Reshaping a nanobody against a Spirosoma acyl carrier protein

A lone tryptophan, set between glutamates on a helix, is the most distinctive residue of this site on an acyl carrier protein from Spirosoma. The binder is a 125-residue nanobody, and both chains are numbered sequentially. Every structure and outcome here is computed, so each verdict comes from a model and none from an experiment.

Target: MQTVYTHLRYFLTRTFTLKSADIAPGEQLQRDLGLNEWEFLEVVVYLETLFGLTLPDDTLVPVLTVEQLCSLIVSHKPGGIVPLPLMNSRVAA

Starting nanobody: QVQLVESGGGSVQAGGSLRLSCVASGDTSGIYVLGWFRQAPGKEREGVAALFISRGSTYYADSVKGRFTVSLDNAKNTVYLQMNSLKPEDTALYYCAAADFLTGGGGFTGDYDYWGQGTQVTVSA

The predicted pose of the binder on its target:
Amino acid sequence: MQTVYTHLRYFLTRTFTLKSADIAPGEQLQRDLGLNEWEFLEVVVYLETLFGLTLPDDTLVPVLTVEQLCSLIVSHKPGGIVPLPLMNSRVAA
Amino acid sequence: QVQLVESGGGSVQAGGSLRLSCVASGDTSGIYVLGWFRQAPGKEREGVAALFISRGSTYYADSVKGRFTVSLDNAKNTVYLQMNSLKPEDTALYYCAAADFLTGGGGFTGDYDYWGQGTQVTVSA
């Protein structure tokens, strides 16, 4: 949960000019954070790619909150190790 | 580092078709979205189409919907843009772009990490 939440907040603040303080667990991604359908799916795909999973389409409802999305990722996460991004290679470029 | 190389641009009469290709090389393991952008002379760069790798989901600018199709050959790390029913207003330098989940952009207006040199598309009336 906290690891997924940390990555979700990072992506939202970097990508959509959201403030970290405005990204509370109970906020709906679309209604409250203002993401349109395209942006919502981009967030989902980001997490799916990061954690090596694909959420079932019927779980991706428009009213999902931040914490609900994190819970979906946790419950569908494989029981294995997710490769960490190589942050050093990003800085070295 | 990821390198993107576009090809397939050229000159065509209105109503014609072109297919652009973009080959990605290097460490592509963190790439989650591939996109096509374009910039006409005197205008700002705009998003044209995007593809999310994990789901195969695609998005299109309203101005190209129904005419352009983006697709991916994942085995070759190559993204295509099939452009049909071309109009003079589609004349632009077309760029392939890719975003990494560490630093990546958002939607059609996001700040993507990697960009190609561009390939020119010219559509004559």

Each design makes replacements in the template, the best nanobody so far. The first template is the starting sequence, which the model cannot place on the target with confidence.

Design 1. The nanobody changes from Y to V at position 59, in CDR2, and predicted affinity is higher. V59 rests against the target's E37 and W38, plausibly because a compact nonpolar side chain fits beside the tryptophan ring, though there is no reliable earlier pose for comparison. This becomes the template.

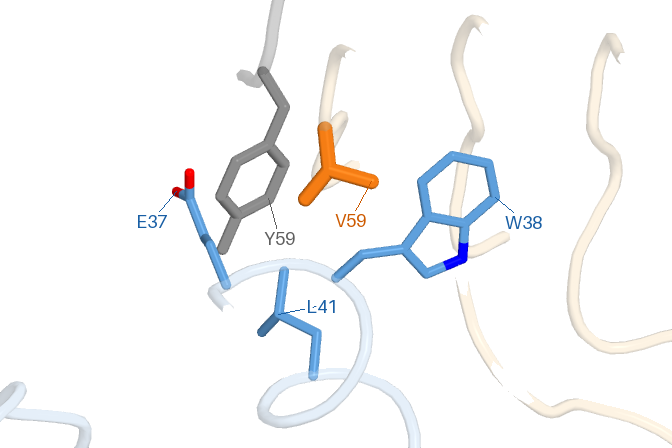
Y to V at position 59 near target E37, W38 and L41, with the old side chain gray, the new one orange and target residues blue. Dashes in these pictures mark polar contacts in a single prediction; some don't hold up in repeat predictions, and the text doesn't count them.

Design 2. With A to R at position 99, in CDR3, computed binding goes up. The alanine has no stable contact, whereas the arginine reaches the target's E42 and forms a salt bridge, a likely source of the gain. The pose shifts, bringing binder Y32 against target T49 and taking binder F108 off target N36 and W38. R99 is kept.

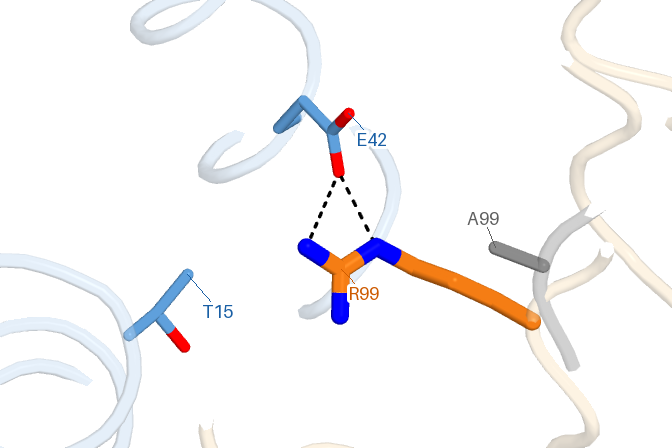
A to R at position 99, with target T15 and E42.

Design 3. Three replacements come together: S to R at position 57, F to V at position 101 and G to P at position 106. Predicted affinity is far lower, and no reliable pose remains. Only F101 has steady contacts in the template, with target T49 and L50. Shrinking it may matter, but so may the added charge or the stiffening proline. The template stands.

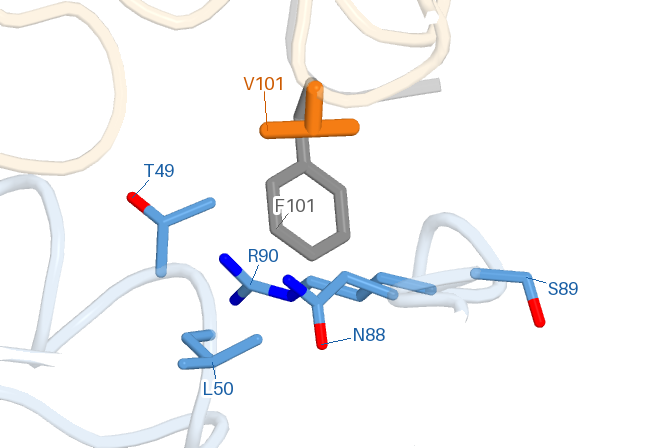
F to V at position 101, overlaid on the template's pose, with target T49 and L50.

Design 4. Replacing L to S at position 102, in CDR3, makes computed binding go up. Neither side chain touches the target consistently, so the contacts do not explain the gain. S102 joins the template.

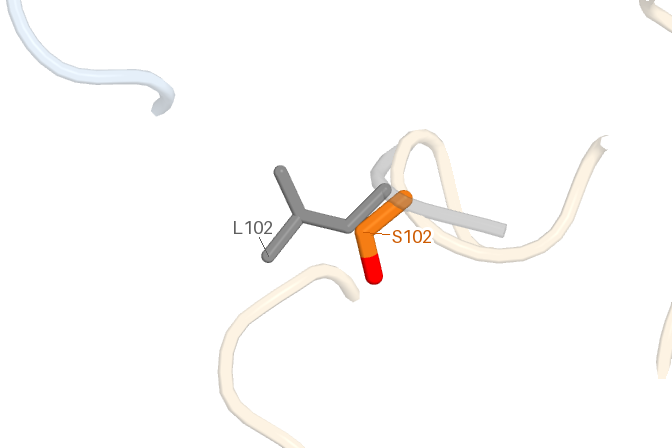
L to S at position 102, with the old binder overlaid on the new pose and no target residue close enough to draw.

Design 5. The replacement is F to L at position 101, and predicted affinity is much lower. The phenylalanine lies against target Y46, T49, L50 and L84; the leucine keeps the first three but misses L84. As the pose moves, binder Y32 gains target F11 and Y46, while binder F108 leaves F11 and binder Y112 loses its hydrogen bond to target E42. In this template, the larger ring seems to steady the arrangement, and it stays.

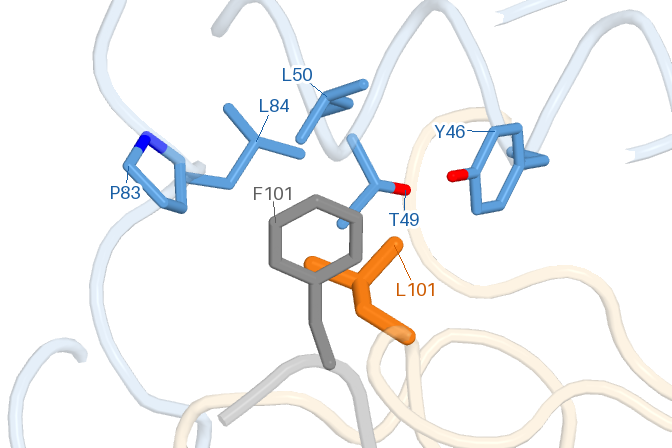
F to L at position 101, with target Y46, T49, L50 and L84.

Design 6. This design combines G to A at position 30, A to R at position 50 and G to A at position 107. Computed binding goes down sharply, leaving no trustworthy pose. Both glycines only graze the target, but binder A50 sits against target W38, where a long, charged arginine may not fit. The three effects cannot be separated, and none of the replacements is kept.

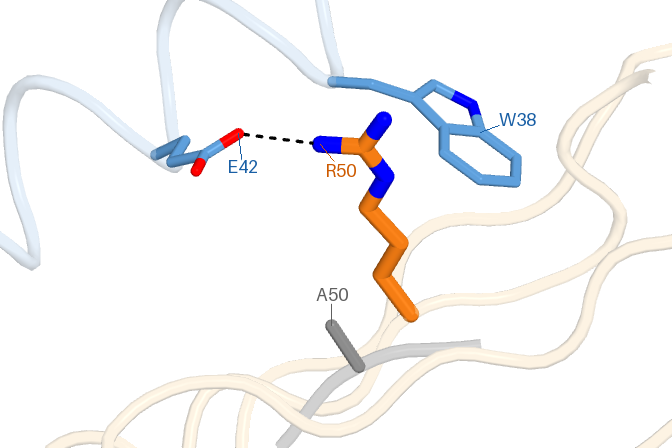
A to R at position 50, with target W38 and E42.

Design 7. After R to K at position 55, in CDR2, predicted affinity is far lower and the model cannot settle on a pose. In the template, the arginine lies along target V45, E48 and T54, forms salt bridges with E48 and D57, and hydrogen-bonds to the backbone of target L55. Lysine keeps the charge, but its single amino group probably cannot serve all the partners that arginine's broad, flat tip does. R55 stays.

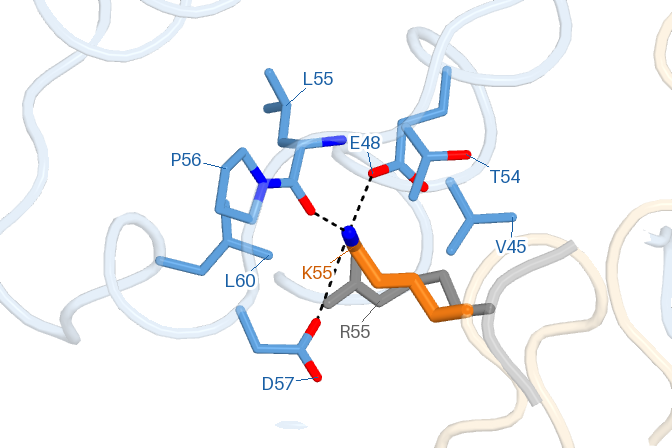
R to K at position 55, with target V45, E48, T54, L55 and D57.

Design 8. Y to R at position 32, in CDR1, is paired with R to F at position 55. Computed binding goes down steeply, with no dependable pose. The pair removes a tyrosine that covers target V45 and T49, along with the arginine bridging target E48 and D57. Phenylalanine cannot form salt bridges, making it the likelier cause, and the template is unchanged.

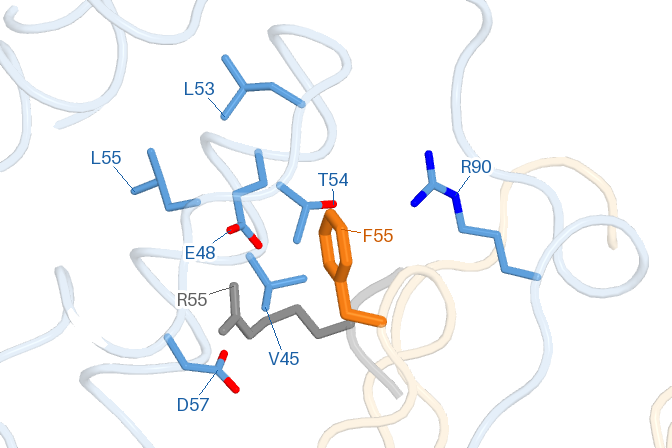
R to F at position 55, overlaid on the template's pose, with target V45, E48 and D57.

Design 9. With L to P at position 34, in CDR1, predicted affinity is lower. The leucine only brushes target M87, and the proline has no steady contact. Binder G110 gains a backbone hydrogen bond with target R14, but binder Y32 and F108 come off target T49 and F11, respectively. Proline may distort the backbone that supports the loops, and L34 remains.

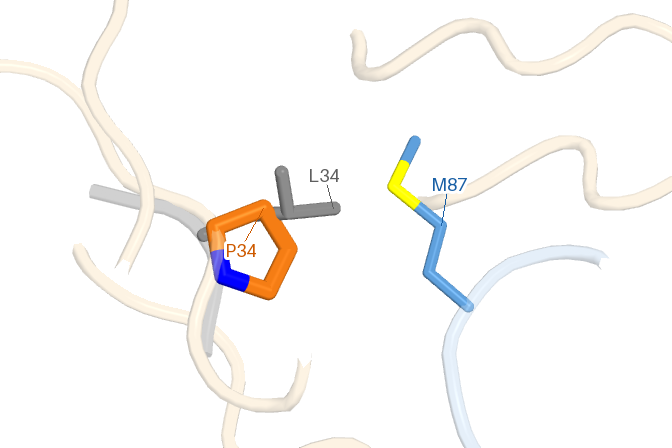
L to P at position 34, with target M87.

Design 10. Going back from V to Y at position 59 makes computed binding go down. Valine touches both W38 and L41 of the target, but tyrosine touches only W38. The pose shifts, and binder Y32 trades target V45 and T49 for E42. Valine appears to suit this template's packing better and is retained.

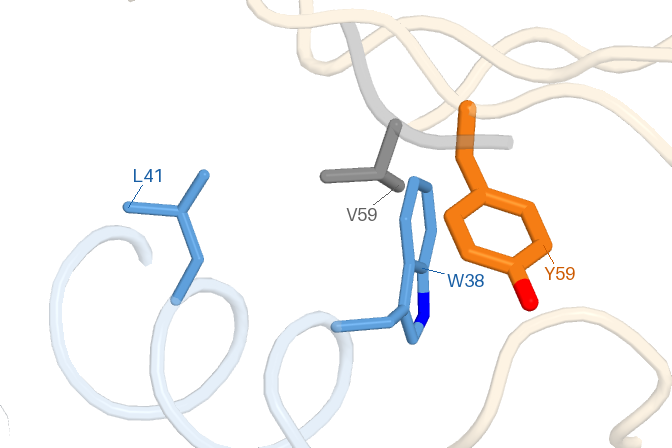
V to Y at position 59, with target W38 and L41.

Design 11. V to Y at position 59 now comes with R to S at position 99 and T to I at position 103. Predicted affinity is far lower, and the pose becomes uncertain. Serine gives up the salt bridge to target E42, while binder T103 has no steady contact to lose. The missing bridge may explain why this fares worse than Y59 alone, though I103 could contribute. All three are dropped.

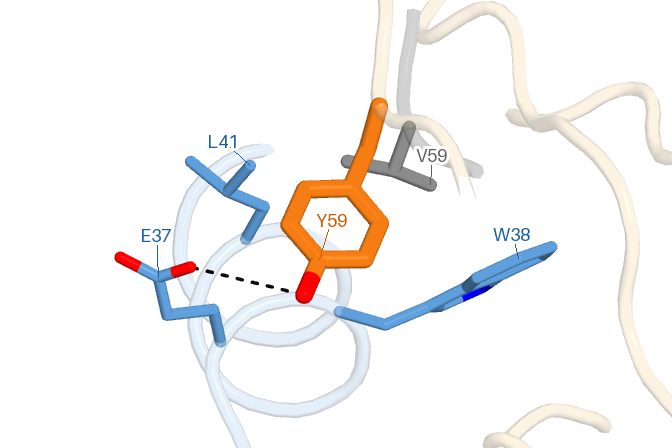
V to Y at position 59, with target E37, W38 and L41.

Design 12. For F to I at position 101, computed binding goes down by a wide margin. Like leucine, isoleucine keeps target Y46, T49 and L50 but loses L84. Again the pose shifts, binder Y32 moves onto target F11 and Y46, and binder Y112 loses target E42. The repeated pattern suggests that positions 32 and 101 influence each other. The template keeps F101.

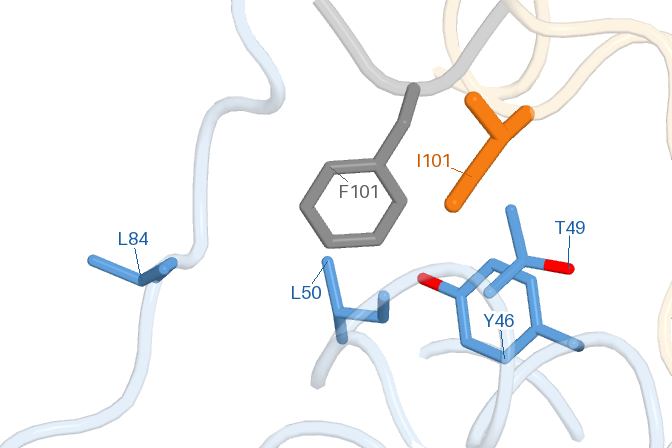
F to I at position 101, with target Y46, T49, L50 and L84.

Design 13. The change is I to A at position 53, in CDR2, and predicted affinity is lower. Isoleucine nestles against target M87, which alanine hardly reaches. The lost hydrophobic contact probably outweighs a new one between binder F37 and target W38, and I53 stays.

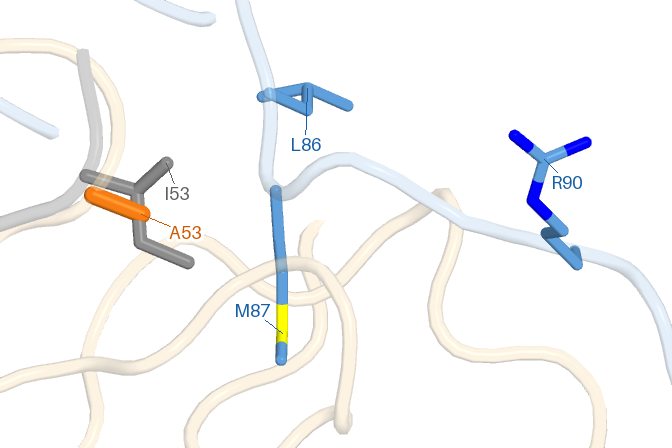
I to A at position 53, with target L86, M87 and R90.

Design 14. On its own, Y to R at position 32 leaves computed binding about level. Arginine keeps the tyrosine's contact with target T49 but not V45, and binder F101 exchanges target L50 for F11. This tolerance points further to position 55 as the trouble in design 8. The template does not change.

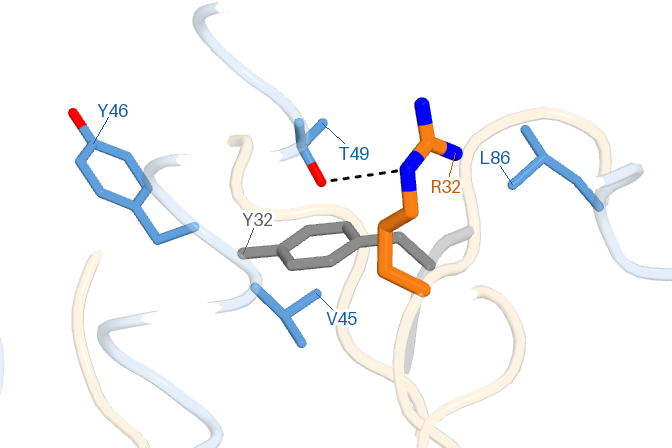
Y to R at position 32, with target V45, Y46 and T49.

Design 15. Y to N at position 32 is combined with F to L at position 101, and predicted affinity is higher. N32 hydrogen-bonds to target T49 where the tyrosine lay across V45 and T49. In a shifted pose, L101 leaves target T49, L50 and L84 for F11, E42 and V45, keeping Y46. Since L101 alone does so poorly, the smaller asparagine may open room for it, although N32 is not tested alone. Both enter the template.

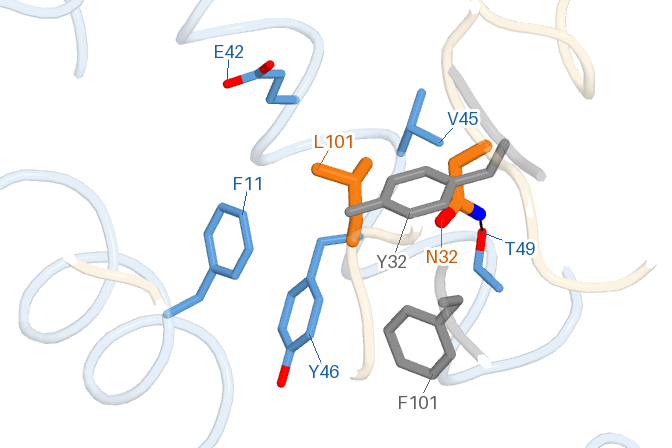
Y to N at position 32 and F to L at position 101, with the old binder overlaid on the new pose, near target F11, E42, V45, Y46 and T49.

Design 16. The replacements are R to E at position 55, L to E at position 101 and F to V at position 108. Computed binding goes down heavily, and no credible pose emerges. One glutamate would face the target's acidic E48 and D57, the other a largely nonpolar patch beside E42. Valine also removes a ring resting on target R14 and T15. Any of these could be responsible, and the template holds.

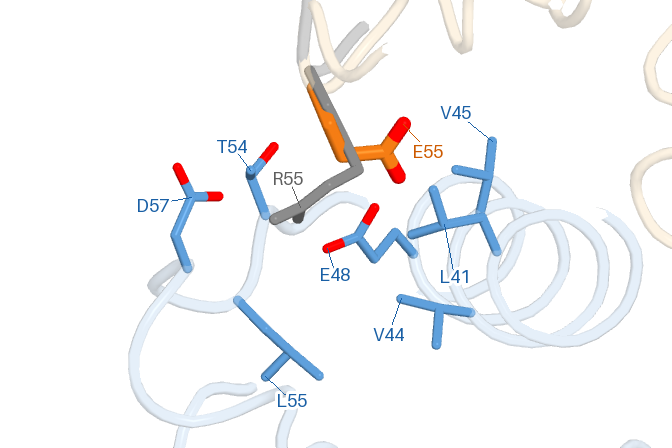
R to E at position 55, overlaid on the template's pose, with target V45, E48 and D57.

Design 17. V to Y at position 59, made in the current template, leaves predicted affinity essentially unchanged. Valine touches target E37, W38 and L41, and tyrosine only W38, but a shift in pose brings binder V33 and F52 onto that tryptophan as binder F37 and Y112 leave it. Binder R99 also ends up near the like-charged target R14. Gains and losses seem to cancel, and V59 stays.

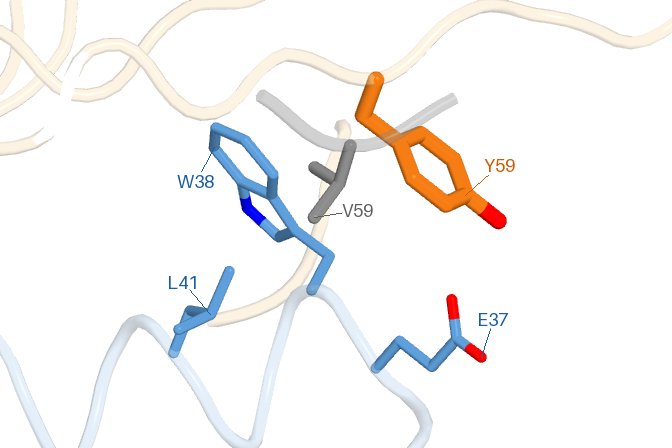
V to Y at position 59, with target E37, W38 and L41.

Design 18. V to Y at position 59 is joined by R to K at position 99 and D to S at position 111. Computed binding goes up. Binder Y59, V33 and F52 again gather on target W38, K99 preserves the salt bridge to target E42, and the backbone of binder L101 gains a hydrogen bond to target R14. Neither residue at position 111 makes steady contact. Y59 alone is neutral, so the gain presumably needs K99, S111 or both; lysine may sit more easily near R14. All three are kept.

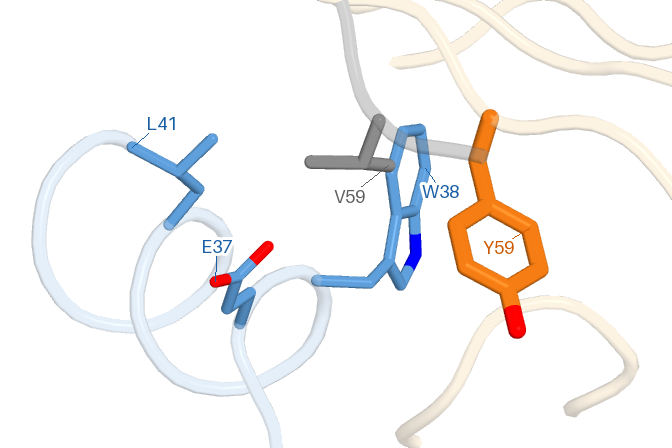
V to Y at position 59, with target E37, W38 and L41.

Design 18 is the best overall, with a confidently modelled interface and far higher predicted affinity than the start. It differs from the start by N32, K99, L101, S102 and S111, with position 59 back at tyrosine.

Final nanobody: QVQLVESGGGSVQAGGSLRLSCVASGDTSGINVLGWFRQAPGKEREGVAALFISRGSTYYADSVKGRFTVSLDNAKNTVYLQMNSLKPEDTALYYCAAKDLSTGGGGFTGSYDYWGQGTQVTVSA

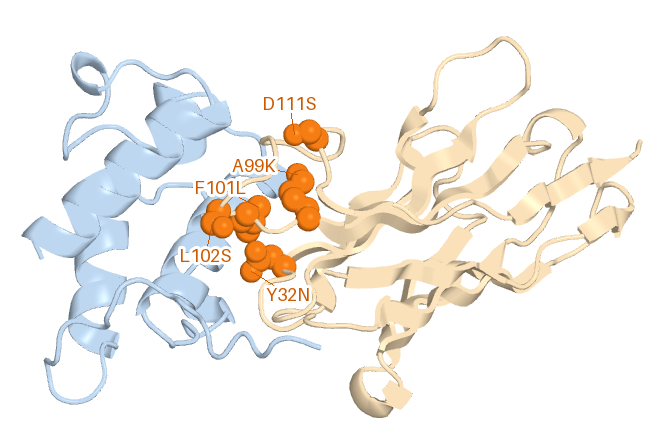
The whole final complex, with the target pale blue, the binder pale orange and the side chains that differ from the start as orange spheres.

The predictions favor a binder that surrounds the target's W38 with nonpolar and aromatic side chains, here V33, A50, F52, Y59 and F108, and meets its acidic residues with positive charge. Position 55 needs arginine for target E48, D57 and the L55 backbone, while lysine or arginine at position 99 pairs with target E42. Leucine at position 101 covers target F11, V45 and Y46 when accompanied by asparagine at position 32, which hydrogen-bonds to target T49. The CDR3 backbone adds hydrogen bonds to target R14 and E42.

The models disfavor replacing binder R55, even with lysine, as well as proline at position 34, trimming I53 to alanine, and shrinking F101 while Y32 remains. Bulk at position 50 and loss of charge at position 99 are also suspect, though both appear only in combinations. Positions 59 and 101 are best judged in context, because their predicted effects change with the rest of the binder.